# A nanobody against a Mesorhizobium DUF3606 protein

The surface covered by the starting nanobody was largely helical: a hydrophobic patch of valine, isoleucine and phenylalanine, bordered by charged side chains. It belonged to a DUF3606 domain-containing protein from an unclassified Mesorhizobium.

Target sequence: MQGKKTASGDLPYDVLEFAAKHGLTAKAAEVVLTINGPSKHRCDAAAVAFQDALRQRAQRRPSSLSKPTD

Starting nanobody: DVQLVESGGGLVQPGGSLRLSCAASGRTSSIIATGWFRQAPGKEREFVVAILDDGTIYDAVSLEGRFTISRDNAKNTVYLQINSLRPEDTAVYYCASIARLRSGSTGERIIRMYWGQGTLVTVSS

Computed backbone of the complex, before any changes:
């Protein structure tokens, strides 16, 4: 079993900075950074694609996404 | 502290479907996301799709919605439904989980990825 330990200092961005940059929750930003690091370019591209996918889902079901209770 | 066991791989014809399973055991309450990667012969491992613990789905845009992830919390199992299979989908599919842990000595938040053994999907033409 392989575990990969990553402190926030090992990620290409600070998690909260990345979340703010791309309009993601902190948890989503952490997941994107963990999956796509260490490349800043790869992480930024992934975050853009993720937000685009979220927008497409909102267009498909706009009423269910127009009033989230978070 | 997290063990992942994949199943469901096999040989299928183009246009067919498969459902892969990933059963998690151990410290599953620490998991913040579970998902799938794949590695085709001669290529780098690539991300396919993940589901976060709040139900949010993060998928690779290039997969055109053919890959559907779902989760059964009672069984600690995540599923990947692969539809309209194409020869280029041939790969070893790996389940992976991201866990948020704390260091016992410093209290520092740490992130670990755990990987399953992989399950082979072959799409023969």
């Amino acid at each position: 079993m392989q575990g990969k330990k990553t402190a926030s200092g090992d990620l290409p961005y600070d998690v909260l900075e990345f979340a703010a940059k791309h309009g993601l929750t902190a948890k989503a930003a952490e997941v994107v950074l963990t999956i796509n690091g260490p490349s800043k370019h790869r992480c930024d591209a992934a975050a853009v694609a993720f937000q685009d996918a979220l927008r497409q889902r909102a267009q498909r079901r706009p009423s269910s996404l127009s009033k989230p209770t978070d | 502290d997290v063990q992942l066991v994949e199943s469901g791989g096999g040989l299928v014809q183009p246009g067919g479907s498969l459902r892969l399973s990933c059963a998690a055991s151990g410290r599953t309450s620490s998991i913040i996301a579970t998902g799938w990667f794949r590695q085709a012969p001669g290529k780098e491992r690539e991300f396919v799709v993940a589901i976060l613990d709040d139900g949010t789905i993060y998928d690779a845009v290039s997969l055109e919605g053919r890959f559907t992830i779902s989760r059964d919390n009672a069984k600690n199992t995540v599923y990947l439904q692969i539809n309209s299979l194409r020869p280029e989908d041939t790969a070893v599919y790996y389940c992976a989980s991201i866990a948020r842990l704390r260091s016992g000595s410093t209290g520092e938040r740490i992130i670990r990825m755990y990987w399953g053994q992989g399950t082979l999907v072959t799409v023969s033409s």

Every structure and change in binding described here was computed, and none was measured. Residues were numbered sequentially along each chain, without an antibody scheme.

The binder's I32, A33, L52 and I98 gathered around target V31, while its Y58 lay against target V32, I35 and F50. At the border, binder D53 formed a salt bridge with target K27, binder D59 with target R57, and binder R100 and R109 with target E30. This design was the first lead, and each mutant was made from, and compared with, the current lead.

## 1. I57T and I111G

The mutant carrying I57T and I111G was predicted to bind far worse. I57 had made a backbone hydrogen bond to target R57, and I111 had rested on target E30 and T34. Glycine would remove that packing and loosen CDR3, but the mutant could not be placed reliably.

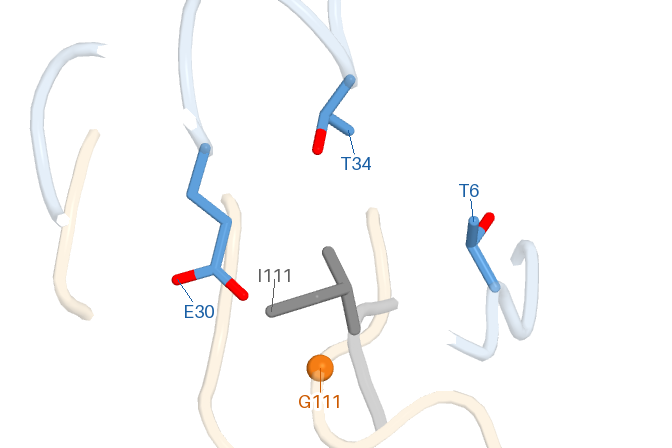
I111G overlaid on the lead's pose near target T6, E30 and T34, with the old side chain gray, the new one orange and target residues blue. The close-ups each come from a single predicted structure, whose polar contacts are dashed; only those that persist from model to model count as bonds in the text.

## 2. D53W and Y114L

D53W with Y114L had a negative predicted effect. D53 had paired with target K27, whereas Y114 only grazed target Q2. The new pose was uncertain, though tryptophan could not have kept the salt bridge.

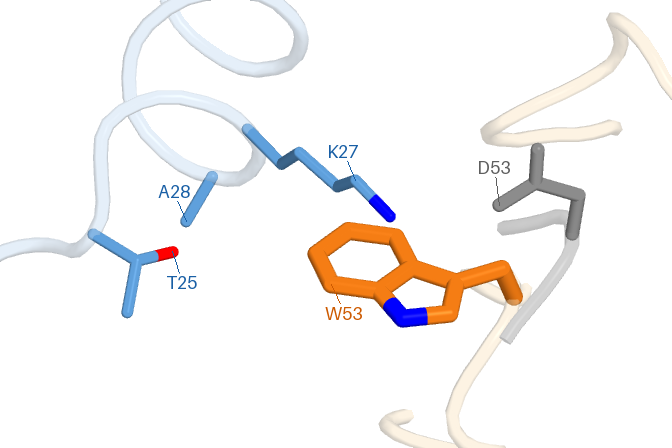
D53W beside target T25, K27 and A28.

## 3. T56F, D59E, I98M and M113S

For T56F, D59E, I98M and M113S together, the predicted effect was strongly negative. The original residues had spanned the site, from target F50 and R57 to V31, T34 and I35. Without a dependable model, no single cause stood out.

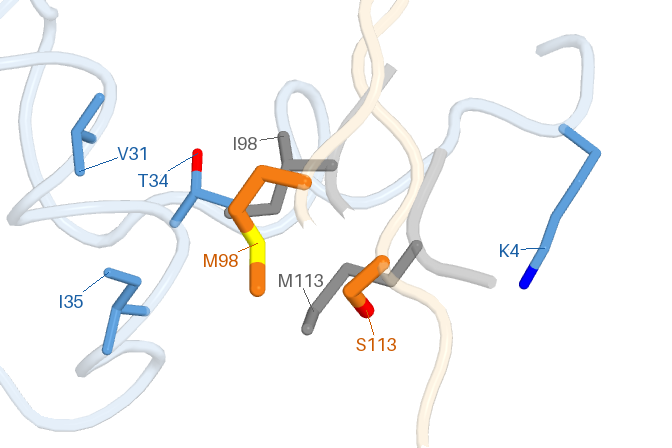
I98M and M113S with target K4, V31, T34 and I35.

## 4. D53S and I98Y

Combining D53S with I98Y made predicted binding much worse. Serine gave up the charge facing target K27, and tyrosine may have been too bulky where I98 had met target V31, T34 and I35. No trustworthy pose emerged to check either idea.

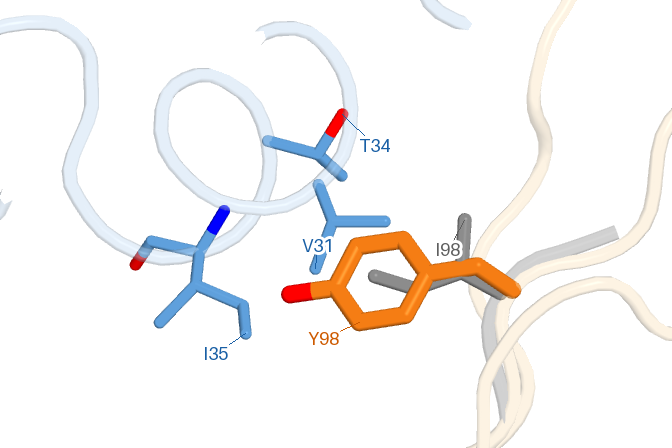
I98Y overlaid on the lead's pose, with target V31, T34 and I35.

## 5. Y58F and Y114L

With Y58F and Y114L, the nanobody was predicted to bind worse. Phenylalanine kept the ring of Y58 but lacked the hydroxyl for its hydrogen bond to target N36. That loss was only a possible cause, since the pose was unsettled and Y114L came along too.

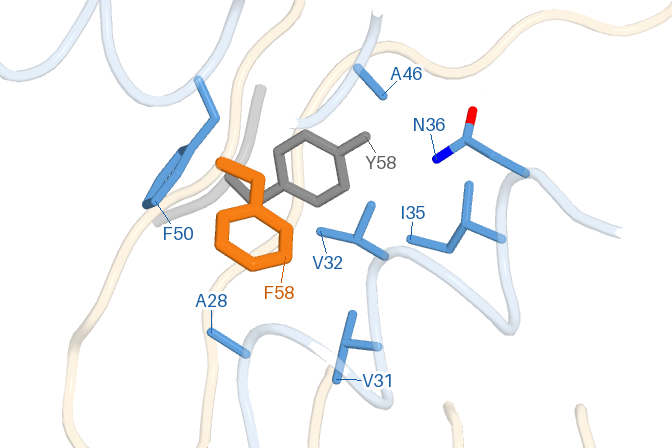
Y58F among target V32, I35, N36 and F50.

## 6. L52V and I98T

The substitutions L52V and I98T had a large negative predicted effect. L52 had covered target A28 and V31, and I98 the adjoining patch. A shorter side chain and a more polar one probably buried this surface less well, although the mutant's placement remained unclear.

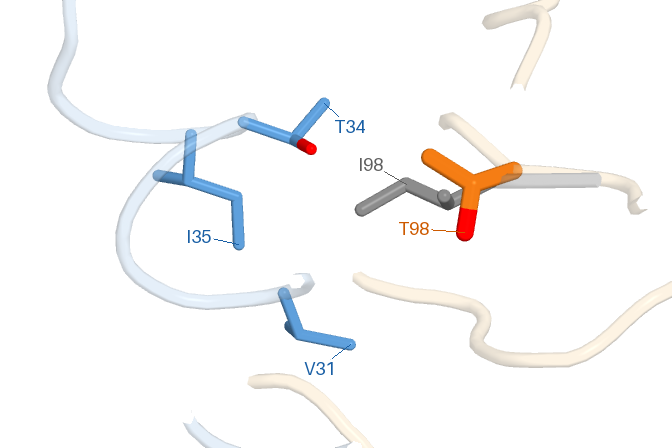
I98T overlaid on the lead's pose, facing target V31, T34 and I35.

## 7. I110R and I111N

The mutant with I110R and I111N was predicted to bind better and became the current lead. Where I111 had simply pressed against target E30 and T34, asparagine hydrogen-bonded to both, suggesting that an amide suited this polar edge. Position 110 only traded a faint contact with target T6 for one with S8. The gain came despite binder I57 losing its bond to target R57, and binder I98 its contact with target I35.

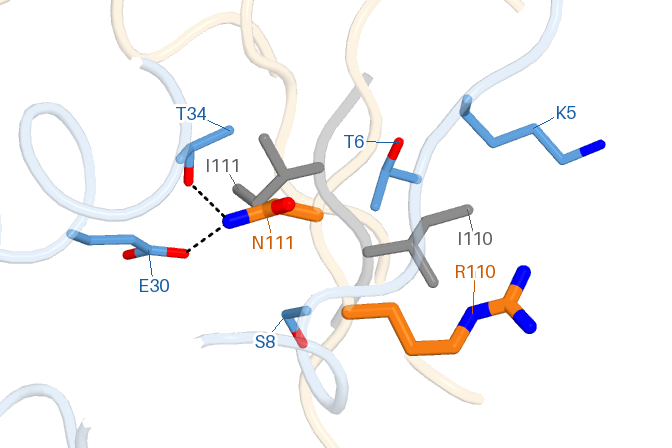
I111N and I110R with target T6, S8, E30 and T34.

## 8. S30G, L52I, T56I and R112I

The predicted effect of S30G, L52I, T56I and R112I was positive, and all four were carried forward. Position 30 made no lasting contact in either form. I52 still covered target A28 and V31, and I56 offered target F50 a more hydrophobic partner.

R112 had only brushed target T6, but I112 settled against target K5, perhaps helped by the removal of a like charge. Binder D1 also gained a salt bridge to that lysine, binder R109 paired backbones with target L11, and binder I98 shifted from target V31 to I35. The credit belonged to the group.

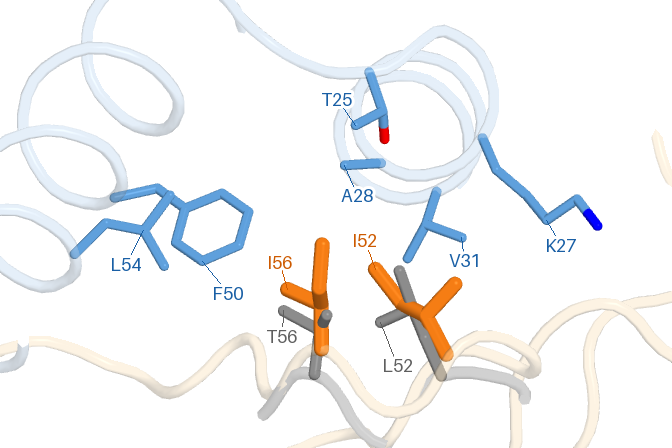
L52I and T56I with target K27, A28, V31 and F50.

## 9. D53Y and R100K

After D53Y and R100K, predicted binding was far worse. Y53 still touched target K27, but a hydrogen bond replaced the salt bridge. K100 kept the salt bridge to target E30 without arginine's packing, and binder R109 lost its bond to target L11. Weaker pairing at the charged border was a plausible explanation.

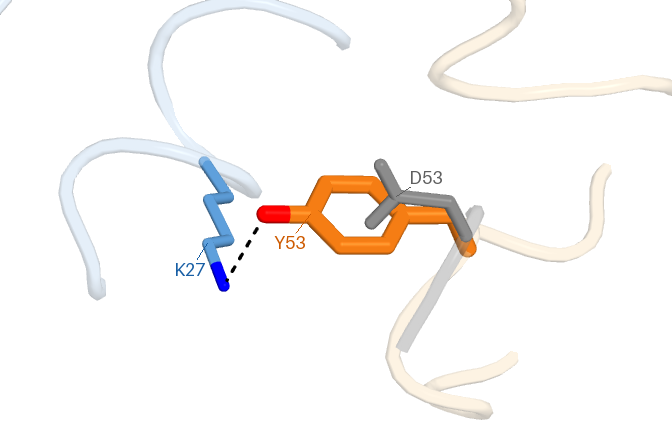
D53Y next to target K27.

## 10. T34N and M113Y

Making T34N and M113Y in the binder had a positive predicted effect, and this mutant became the current lead. Binder position 34 had no stable target contact before or after. Y113 kept methionine's backbone bond to target T6 and added packing against target S8. Binder R110 gained a hydrogen bond to that serine's backbone, and binder D54 reached target K27. The tyrosine may have steadied CDR3 along the target's N-terminal strand, though an indirect contribution from N34 remained possible.

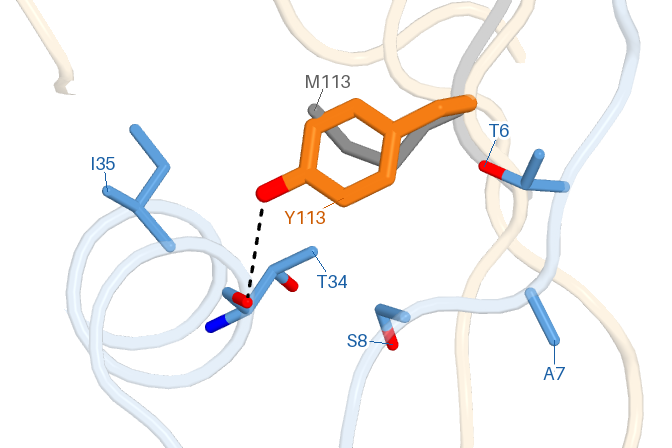
M113Y with target T6, A7, S8, T34 and I35.

## 11. I56T, E108F, N111G and Y113W

The mutant bearing I56T, E108F, N111G and Y113W was predicted to bind much worse. T56 still met target F50, and position 108 stayed out of steady contact. G111 kept the backbone bonds to target S8 but lost asparagine's bonds to target E30 and T34, a likely cost. W113 spread onto target T34 and I35, while binder R109 let go of target L11.

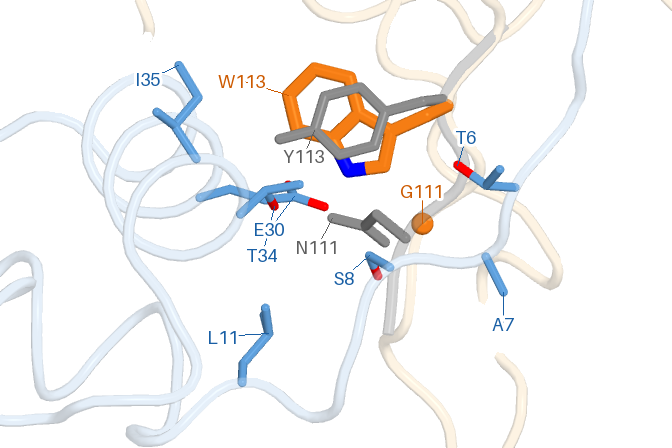
Y113W and N111G with target T6, S8, E30, T34 and I35.

## 12. I57V and Y58H

A strongly negative predicted effect followed I57V and Y58H. I57 had bonded to target R57 through its backbone, which valine could also supply. Suspicion therefore fell on histidine, smaller and more polar than the tyrosine that had covered target V32, I35 and F50, but the pose was too uncertain to confirm it.

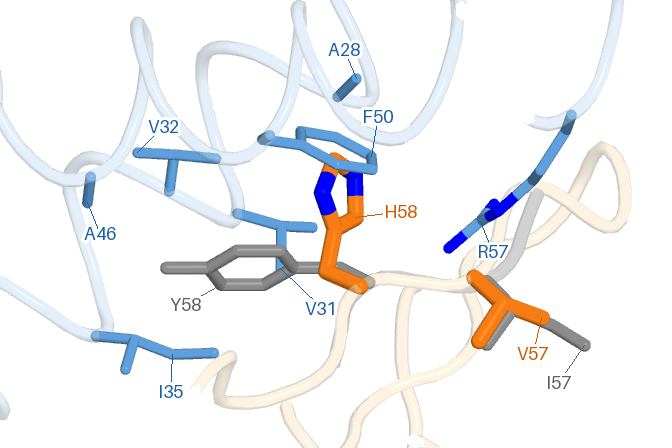
Y58H and I57V overlaid on the lead's pose, with target V32, I35, F50 and R57.

## 13. R109S and Y113M

R109S with Y113M left the nanobody predicted to bind worse. S109 merely skimmed target L11, losing the backbone bond. M113 held on to target T6 but no longer lay against S8, and binder R110 lost its packing on target D10. Both substitutions seemed to loosen the hold on the N-terminal segment.

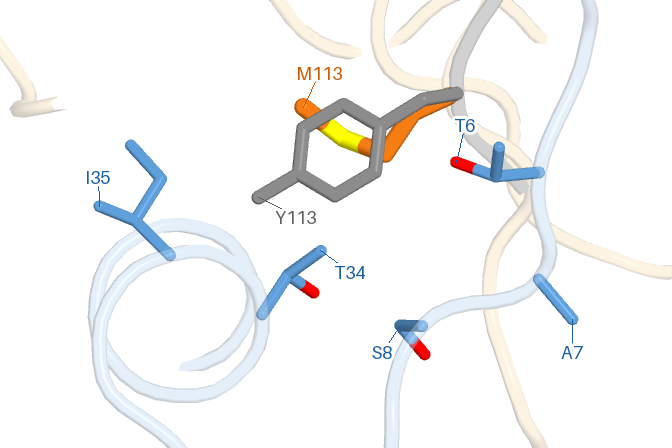
Y113M near target T6, A7 and S8.

## 14. I56Y and I57Y

I56Y and I57Y left predicted binding essentially unchanged, and neither was kept. Y56 reached beyond target F50 to A28, L54 and K67, and Y57 added packing and another hydrogen bond to target R57. Binder D53 and D54 meanwhile lost their packing against target K27, which may have offset the gains.

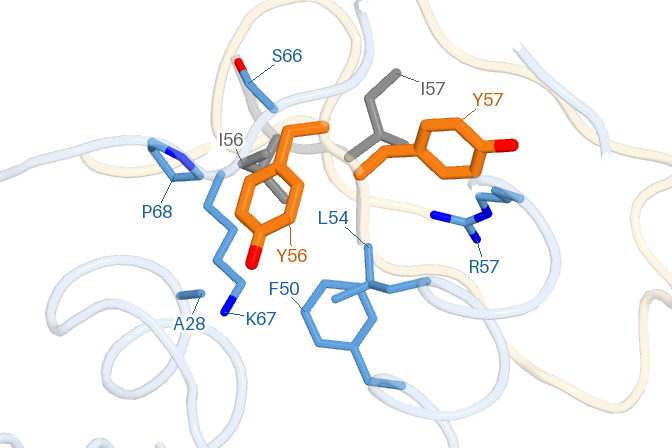
I56Y and I57Y with target A28, F50, L54, R57 and K67.

## 15. I52F and Y113W

With I52F and Y113W, the predicted effect was large and negative. F52 left target K27 and A28 and lay on V31 and I35, while W113 touched target I35 in place of T6 and S8. Binder I32 and A33 both came off target V31, suggesting that the larger rings had displaced the binder.

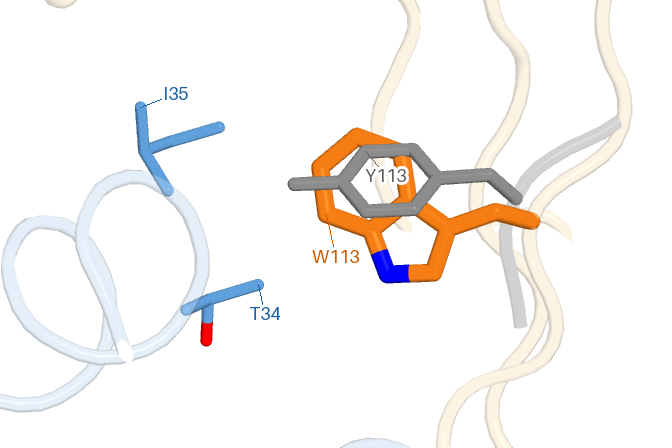
Y113W near target T34 and I35, with the lead overlaid on the mutant's pose.

## 16. D54H and I112Y

The D54H and I112Y mutant was predicted to bind far worse. H54 lost aspartate's contact with target K27. Y112 kept target K5 and added A7, but binder R109 lost its bond to target L11, and binder R110 its salt bridge to target D10. The extra packing apparently could not repay those losses.

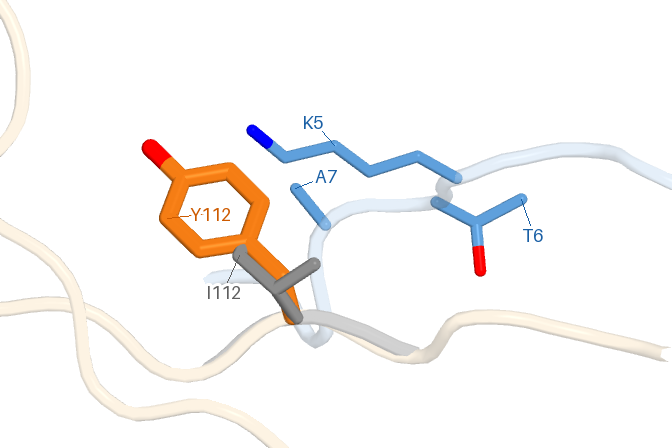
I112Y along target K5, T6 and A7.

## 17. N111I and Y113I

N111I together with Y113I made predicted binding much worse. I111 replaced the hydrogen bonds to target E30 and T34 with simple packing, and I113 moved from target S8 to T34 while keeping the backbone bond to T6. The result fitted the idea from mutant 7 that position 111 needed a polar side chain, though neither mutant isolated it.

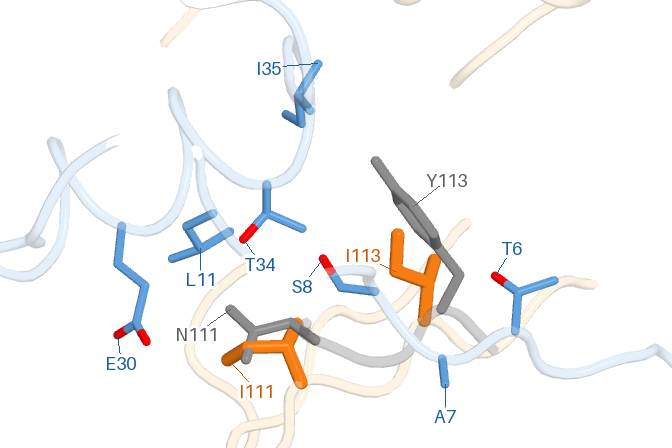
N111I and Y113I with target T6, S8, E30 and T34.

## 18. I32Y and Y113F

For I32Y and Y113F, the predicted effect was strongly negative. Y32 touched target E30 and V31 as isoleucine had, and F113 kept tyrosine's contacts while adding target T34 and I35. These local contacts did not explain the drop. Losses elsewhere, between binder A33, D54 and R109 and target V31, K27 and L11 respectively, hinted at a poorer overall fit.

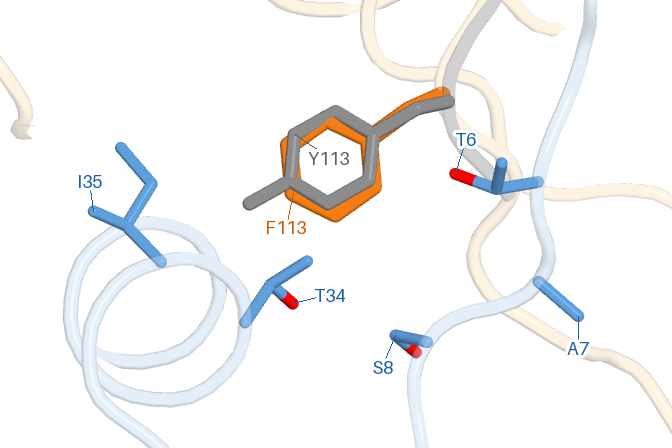
Y113F with target T6, S8, T34 and I35.

## 19. I57K, R110Y, I112L and Y113F

Carrying I57K, R110Y, I112L and Y113F, the nanobody was predicted to bind far worse. K57 lost the backbone bond to target R57, and binder D59 its salt bridge there, possibly because lysine brought a competing positive charge. Y110 gave up arginine's bonds to target S8 and D10. L112 added target A7, and F113 traded target S8 for T34.

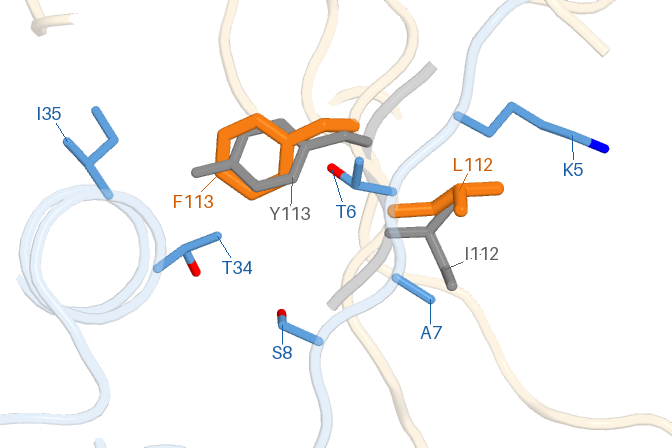
Y113F and I112L with target K5, T6, A7, S8 and T34.

## What this target wanted from a binder

The best design was mutant 10, predicted to bind far better than the start and modelled with a confident interface. It carried S30G, T34N, L52I, T56I, I110R, I111N, R112I and M113Y.

Final sequence: DVQLVESGGGLVQPGGSLRLSCAASGRTSGIIANGWFRQAPGKEREFVVAIIDDGIIYDAVSLEGRFTISRDNAKNTVYLQINSLRPEDTAVYYCASIARLRSGSTGERRNIYYWGQGTLVTVSS

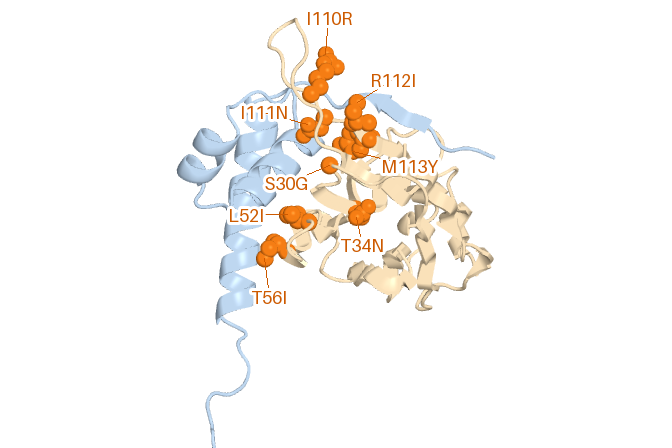
The final complex, with the target pale blue, the binder pale orange and the side chains that differ from the start as orange spheres.

Because substitutions always came in groups, preferences at single positions remained inferences. Over the target's V31, I35 and F50, the predictions favored medium-sized hydrophobic side chains, isoleucine at binder positions 32, 52, 56 and 98, with tyrosine at 58 to pack and also bond to target N36. Around that patch they favored complementary charges: binder D53 and D54 near target K27, binder D59 opposite target R57, and binder R100 opposite target E30.

They also favored a CDR3 running along the target's N-terminal segment, with binder residues 109, 111, 113 and the adjoining 115 pairing backbones with target L11, S8, T6 and K4. The preferred side chains there were arginine at 110 for target D10, asparagine at 111 for target E30 and T34, isoleucine at 112 for target K5, and tyrosine at 113 for target S8.

The predictions went against mutants that removed those charges or hydrogen bonds, replaced Y58 or Y113, or put aromatic rings at binder positions 32, 52, 98 or 112. Tyrosines at 56 and 57 were tolerated, but their added contacts brought no predicted gain.